The starting design is an 88-residue minibinder that lies against a TlpA family protein disulfide reductase from Streptomyces, using an extended N-terminal segment and two helices.

Target sequence: MKEGERPPAPDFSGTTLEGRTVHLSDYRGEVVVVNAWASWCGPCRIEAPELKKIQQRWKSRGLQVLGIDHDNNRADALAFQHDHHLGYPSLHDPSGRQALKLPHGLVNPQSLPFTIVVDEDGRIAAAQMGAVTATALRKAVTPLLRAAGKTPAAS

Starting design: GEDENEFVIIDEEVDSFEIFLRIYKQNKRNYEMYLNERRSLNKGGLTPRQEEYYKAMEEYFREFERRYHRVVRRYRRRRRRRRRRRRR

This is the structural model for those sequences.
Amino acid sequence: MKEGERPPAPDFSGTTLEGRTVHLSDYRGEVVVVNAWASWCGPCRIEAPELKKIQQRWKSRGLQVLGIDHDNNRADALAFQHDHHLGYPSLHDPSGRQALKLPHGLVNPQSLPFTIVVDEDGRIAAAQMGAVTATALRKAVTPLLRAAGKTPAAS
Amino acid sequence: GEDENEFVIIDEEVDSFEIFLRIYKQNKRNYEMYLNERRSLNKGGLTPRQEEYYKAMEEYFREFERRYHRVVRRYRRRRRRRRRRRRR
């Protein structure tokens, strides 16, 4: 049936800022928060601590944050990642090709930031354009973590 | 309060037209935020990269708004046709 069925997420794939190969499909069984950002993006700077809070709180409880970096210059992206203590991997995507794979109209793929939440089966369960807060992220991921048999947000 | 800066949830129990309306509202709010951001930065002039970025935002939102109006018109026509079929 088609009543709000979650579309499959693209298998975002490529090289992280550190040079490691990653595929979104490597995280099946986890809830994945995919966040598009760039070092020159003001609202991305504002939301970075909020994403860090979610990663730190849920790291061992079935949640993974995966960044998609839109910087042309890898060094600028690495500096941002270091300066803001991002504790999660980011794909380097200067071409913007990863975001173009998203279902049409879900988010503006050229906008920054945007965040999608991918459920344990690799389907898109939520989307937000603009800076996120830890509160909004928690609301979006908690039902998915419960459905996946993970620890509820008791703490 | 209104939930103006929250995720659009893709839920099997929510009508697809309602999800579409929530996505539109998010896109419109996001565009308004970018207009404010652009205005704030304009005192020193925008870099070429910033100019490209904001031009892309404007082009995307204008196309999305045209699509929104088409979808809403189709939805309203379908509702009118169904109401007429039910009358005696």

Binder Val8 and Ile10 pair through their backbones with target Ala127 and Ala125, while binder Phe7 fills a largely hydrophobic pocket lined by target residues including Val117, Val132 and Leu137. The first helix crosses target Met129, and the second follows the target loop from Val107 to Leu112, reaching Trp40. All structures and effects described here come from computational assessment of the interface, with no experimental measurement.

The first mutant, Tyr60→Asp, ranks worse than the starting design. On the second helix, the tyrosine rests against target Asn108 and Pro109 and hydrogen-bonds to the backbone of Val107, whereas aspartate makes only a hydrogen bond to Asn108. A charged group may be poorly suited to this uncharged stretch of loop.

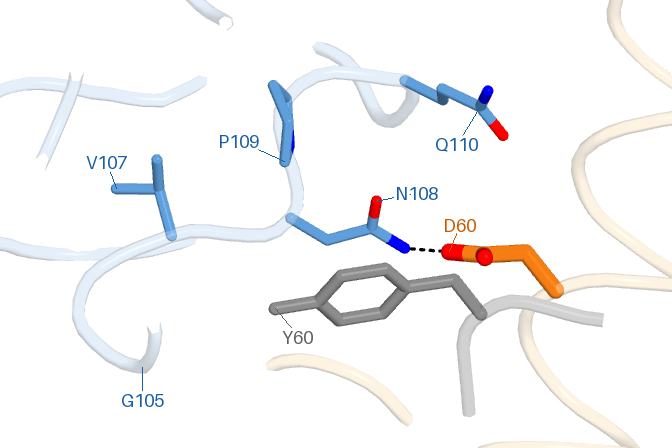
Tyr60→Asp beside target Val107, Asn108 and Pro109, with the old side chain in gray, the new one in orange and target residues in blue. Here and below, any dashes link polar atoms that lie close in one sampled model; the description keeps to bonds found in a majority of the models.

Glu12→Pro ranks better and becomes the running best. The glutamate, in the binder's N-terminal segment, grazes target Glu3 and Gly4, and the proline grazes only Gly4. Since no contact is added, the benefit may come from removing a negative charge near a target glutamate.

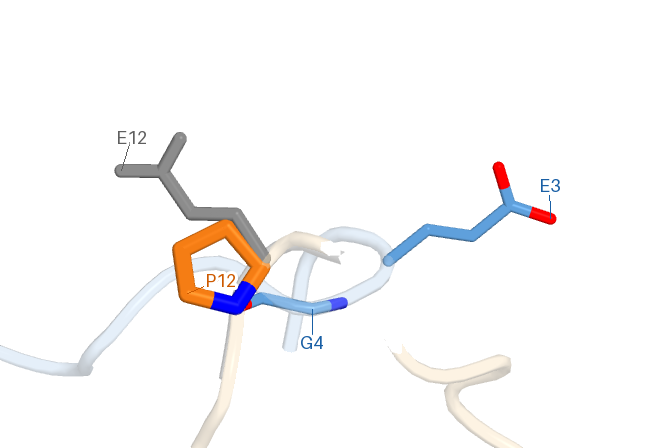
Glu12→Pro near target Glu3 and Gly4.

Val14→Leu + Ile19→Leu is predicted to stabilize the complex further, and both replacements are kept. Position 14 only brushes target Gly4 with either side chain, and position 19, in the first helix, has no lasting target contact. Binder Asn5 gains contacts with target Gln128 and Met129, but the replaced residues themselves offer no evident explanation.

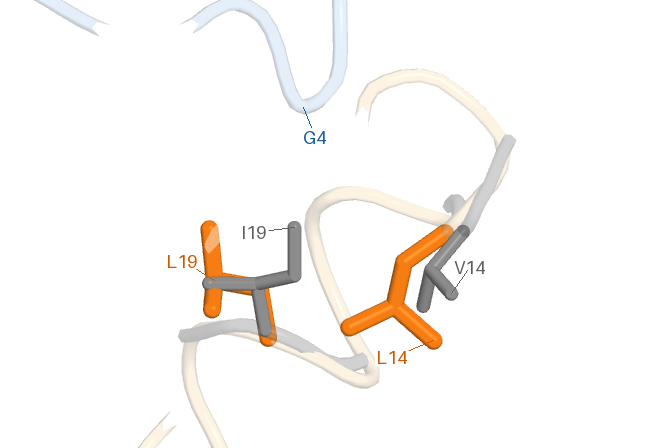
Val14→Leu + Ile19→Leu, with target Gly4.

The mutant Ile23→Tyr + Gln26→Asn + Arg49→Ile + Tyr60→Arg ranks far worse than the running best. The original residues engage target Leu106, Gln128 and Met129, Trp40, and the Val107 to Pro109 loop, respectively, so both helices are disturbed at once. The mutant cannot be placed reliably on the target, which leaves its contacts unknown and no single replacement to blame.

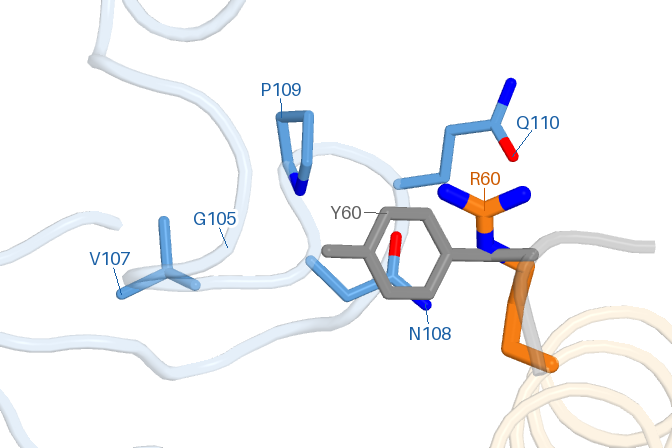
Tyr60→Arg, with the target loop residues Gly105 and Val107 to Gln110.

Arg49→Tyr + Tyr53→Met is predicted to destabilize the complex and is discarded. Position 49 loses its contact with target Trp40. Methionine at 53 still meets Trp40, but gives up the tyrosine's contact with target Ser111 and its hydrogen bond to the Leu112 backbone. The lost bridge between these two parts of the target is a plausible cause, although either replacement could contribute.

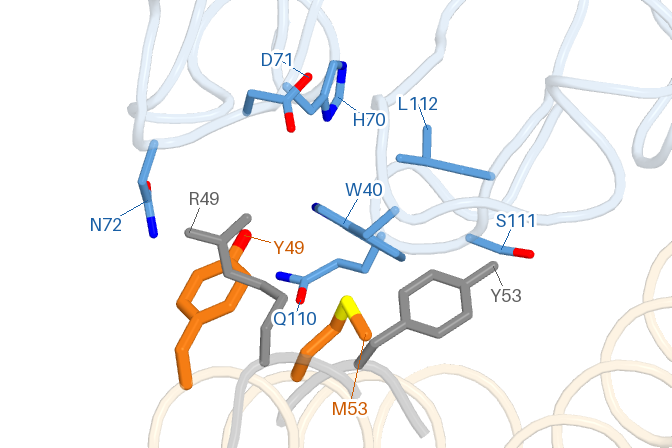
Arg49→Tyr + Tyr53→Met near target Trp40, Ser111 and Leu112.

With Ser16→Ala + Ile23→Leu + Asn27→Gln, all in the first helix, the design ranks better, and all three are carried forward. Alanine drops the serine's contact with target Glu3, and leucine preserves the contact with target Leu106. Glutamine, one methylene longer than asparagine, still touches target Met129 while also reaching Asn108 and hydrogen-bonding to the Gly105 backbone. That reach may help, though it is not tested separately.

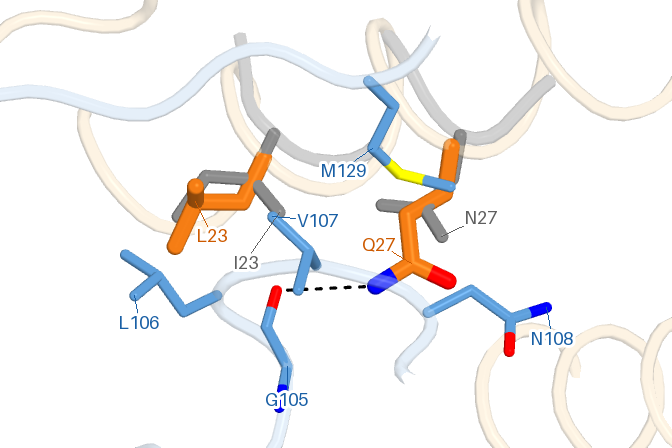
Ile23→Leu and Asn27→Gln among target Gly105, Leu106, Asn108 and Met129.

Asn30→His + Tyr34→Gln + Arg49→Glu + Arg67→Glu ranks better again and takes over as the running best. His30 retains the asparagine's contacts with target Ser111 and Met129, adding contact with Gly130 and a hydrogen bond to the Leu112 backbone. Position 34, by now without a persistent contact, only skims the target as glutamine.

On the second helix of this mutant, Arg49 had simply leaned on target Trp40, whereas Glu49 hydrogen-bonds to it and to the Asn72 backbone, despite the like charge of nearby target Asp71. Glu67 turns a glancing contact with target His104 into close packing and a hydrogen bond. The added polar contacts probably account for the gain, but cannot be credited individually.

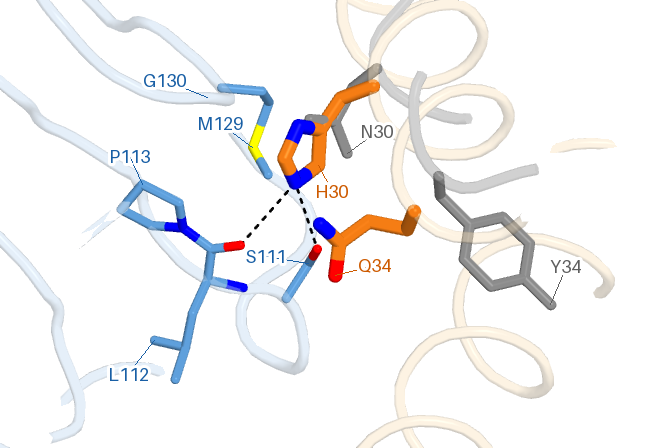
Asn30→His and Tyr34→Gln near target Ser111, Leu112, Met129 and Gly130.

Glu6→Asn + Ala56→Tyr + Phe61→His + Phe64→Ile leaves the ranking essentially unchanged and is not adopted. Asn6 forfeits the salt bridge to target Lys139. On the second helix, Tyr56 makes less contact with target Gln110 than alanine does, position 61 stays at the fringe of target Asn108, and position 64 shifts from target Gly105 to Asn108. These contacts either matter little or offset one another.

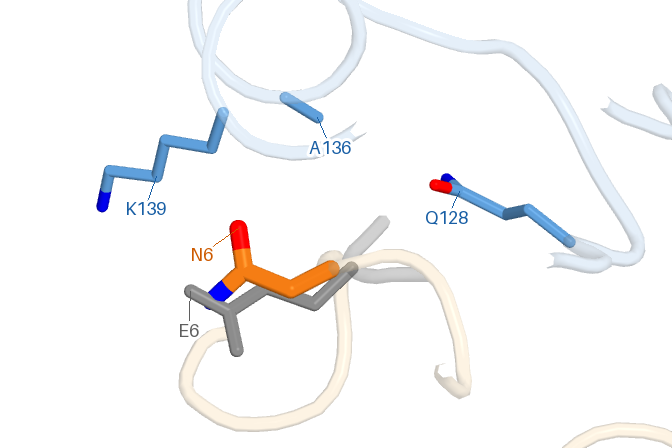
Glu6→Asn near target Gln128, Ala136 and Lys139.

Ile10→Phe + Ala56→Lys ranks level with the running best, which stands. Phenylalanine keeps the backbone pairing with target Ala125 and trades contact with Ala126 for Arg6 and Pro7, while lysine lies against target Gln110 as alanine does. Both sites appear to have room for larger side chains without rewarding them.

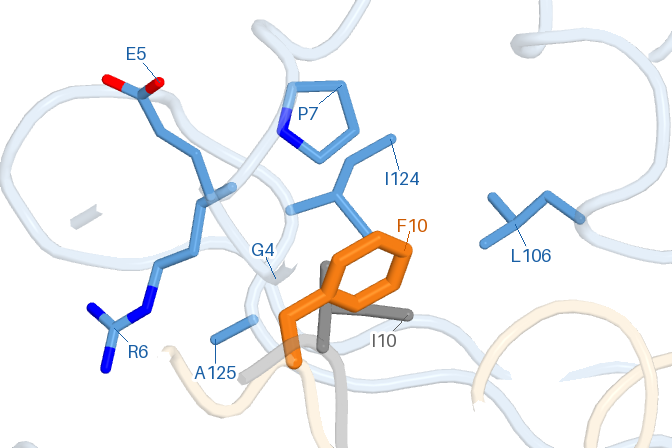
Ile10→Phe among target Arg6, Pro7, Leu106, Ile124 and Ala125.

A worse ranking follows from Ile9→Val + Gln26→Ile + Tyr53→Val + Phe61→Leu. Positions 9 and 61 are marginal contacts before and after. Ile26, however, loses the glutamine's packing and backbone hydrogen bond with target Met129, and Val53 keeps only target Trp40, losing the tyrosine's hydrogen bonds to Ser111 and Leu112. Neither aliphatic side chain can form such bonds, making these two the likelier causes.

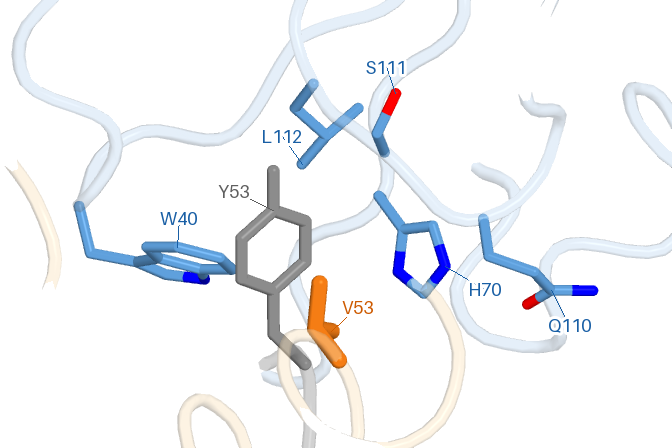
Tyr53→Val beside target Trp40, Ser111 and Leu112.

Phe7→Leu + Gln26→Tyr is also predicted to destabilize the complex. Leucine stays in the pocket but no longer reaches target Thr115, Val117 or Val132, and its backbone hydrogen bond to Gln128 disappears. Tyr26 reproduces the glutamine's contacts, although neighboring binder His30 loses both of its hydrogen bonds. An underfilled pocket and crowding along the first helix are both possible explanations.

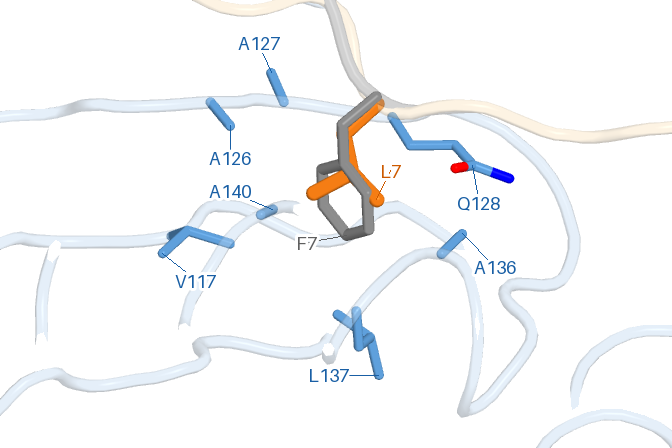
Phe7→Leu in the pocket around target Val117, Ala126, Leu137 and Ala140.

Phe64→Val has no appreciable effect on the ranking and is not retained. The phenylalanine lies over target Gly105, while the smaller valine makes no consistent contact. This part of the second helix thus seems to depend little on the aromatic ring.

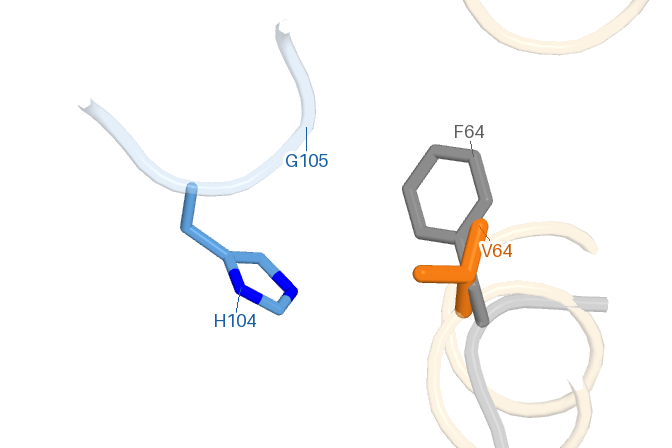
Phe64→Val near target His104 and Gly105.

Glu37→His + Tyr60→Ser likewise ranks about the same, leaving the running best in place. Histidine takes over the glutamate's contact with target Pro43. Serine loses target Pro109 but still touches Gln110 and hydrogen-bonds to Asn108. A small neutral residue is therefore tolerated here, suggesting that the earlier aspartate suffered from its charge more than its size, although the surrounding design has since changed.

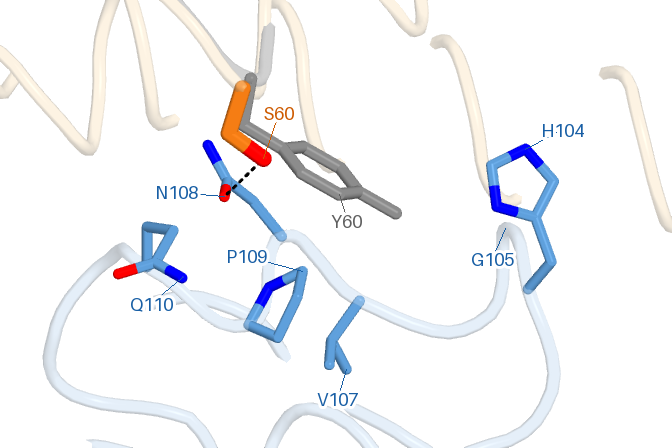
Tyr60→Ser against target Asn108, Pro109 and Gln110.

Glu6→Ser is predicted neither to stabilize nor to destabilize the complex, and the glutamate stays. Serine gives up the salt bridge to target Lys139 and merely grazes Gln128. Tested alone, the ion pair appears dispensable, perhaps because water competes for both charges.

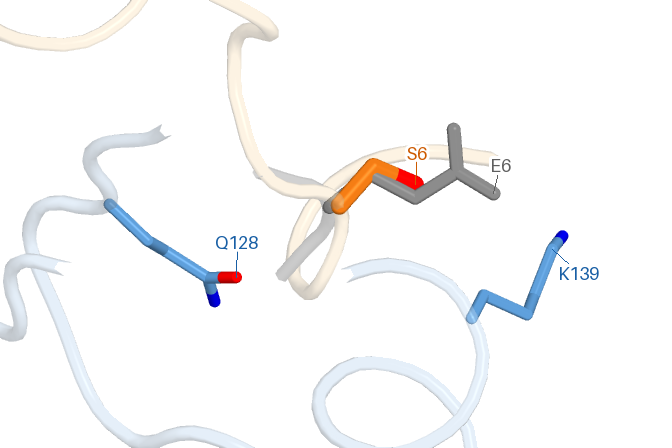
Glu6→Ser near target Gln128 and Lys139.

For His30→Tyr + Tyr60→Val the ranking again holds steady, and neither replacement is kept. Tyr30 loses the hydrogen bond to target Ser111 but preserves the one to the Leu112 backbone and still covers Met129 and Gly130. Val60 contacts target Asn108 and Gln110, though not Pro109, consistent with this position accepting varied uncharged residues.

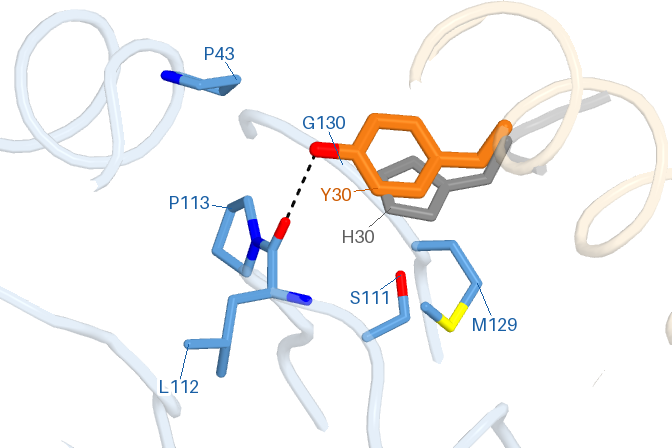
His30→Tyr among target Ser111, Leu112, Met129 and Gly130.

Pro12→Lys ranks on a par with the running best and is set aside. Proline now rests on target Gly4 and Glu5, whereas lysine contacts Glu3. That a flexible, positive residue does as well suggests that the earlier gain came from removing glutamate more than from proline's rigidity.

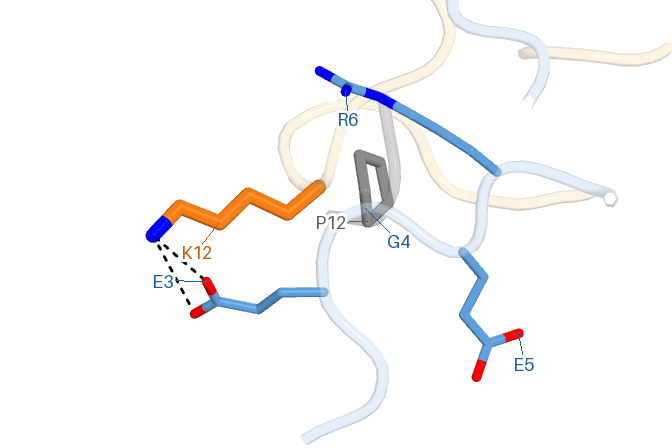
Pro12→Lys beside target Glu3, Gly4 and Glu5.

Val8→Leu + Glu37→Gln + Ala56→Asn makes little difference to the ranking and is not carried forward. Position 8 pairs with target Ala127 through its backbone, which leucine does equally well. Positions 37 and 56 keep their contacts with target Pro43 and Gln110, apparently with little regard for side-chain identity.

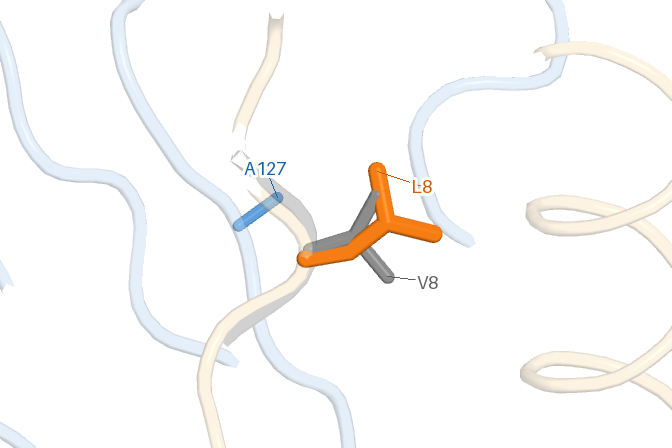
Val8→Leu alongside target Ala127.

Phe7→Met + Ile10→Val ranks about equal to the running best, without displacing it. Methionine loses target Val132 but, unlike leucine, reaches Thr115 and Val117 and keeps the backbone hydrogen bond to Gln128. Val10 maintains the pairing with target Ala125, exchanging Leu106 for Pro7. The pocket thus seems to need hydrophobic reach more than aromaticity.

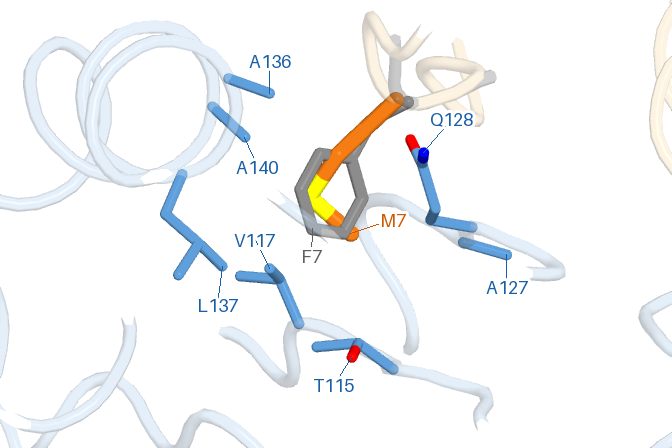
Phe7→Met in the pocket around target Thr115, Val117, Leu137 and Ala140.

The best design overall carries Glu12→Pro + Val14→Leu + Ser16→Ala + Ile19→Leu + Ile23→Leu + Asn27→Gln + Asn30→His + Tyr34→Gln + Arg49→Glu + Arg67→Glu. It ranks far better than the starting design, and its interface is predicted with confidence.

Final design: GEDENEFVIIDPELDAFELFLRLYKQQKRHYEMQLNERRSLNKGGLTPEQEEYYKAMEEYFREFEREYHRVVRRYRRRRRRRRRRRRR

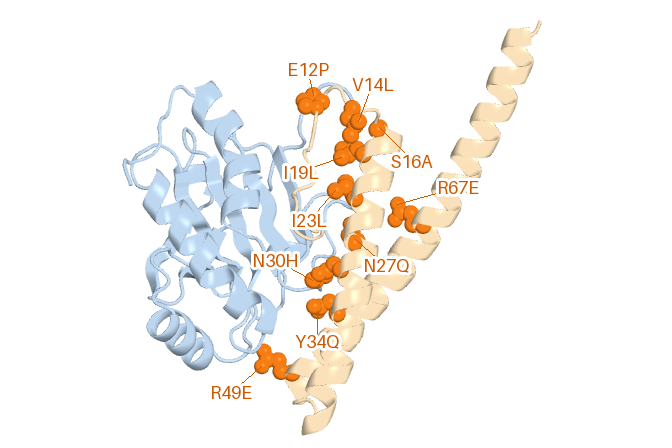
The final complex, with the target in pale blue, the binder in pale orange and the side chains that differ from the start as orange spheres.

Against this target, the predictions favor an extended segment that pairs through binder positions 8 and 10 with target Ala127 and Ala125, anchored by a long hydrophobic side chain, phenylalanine or methionine, at position 7. The helices do best with side chains that both pack and hydrogen-bond, often to the target's backbone: Gln26 at target Met129, Gln27 at Gly105, histidine or tyrosine at 30 beside Leu112, and Tyr53 between Trp40 and Leu112. Glutamates at 49 and 67, facing target Trp40 and His104, belong to the favored combination, while positions 6, 37, 56, 61 and 64 appear permissive.

The predictions argue against glutamate at binder position 12 and aspartate, possibly any charge, at 60. From combined replacements only, they also caution against leucine at 7, replacing Gln26, and exchanging Tyr53 for a side chain that lacks its hydrogen bonds.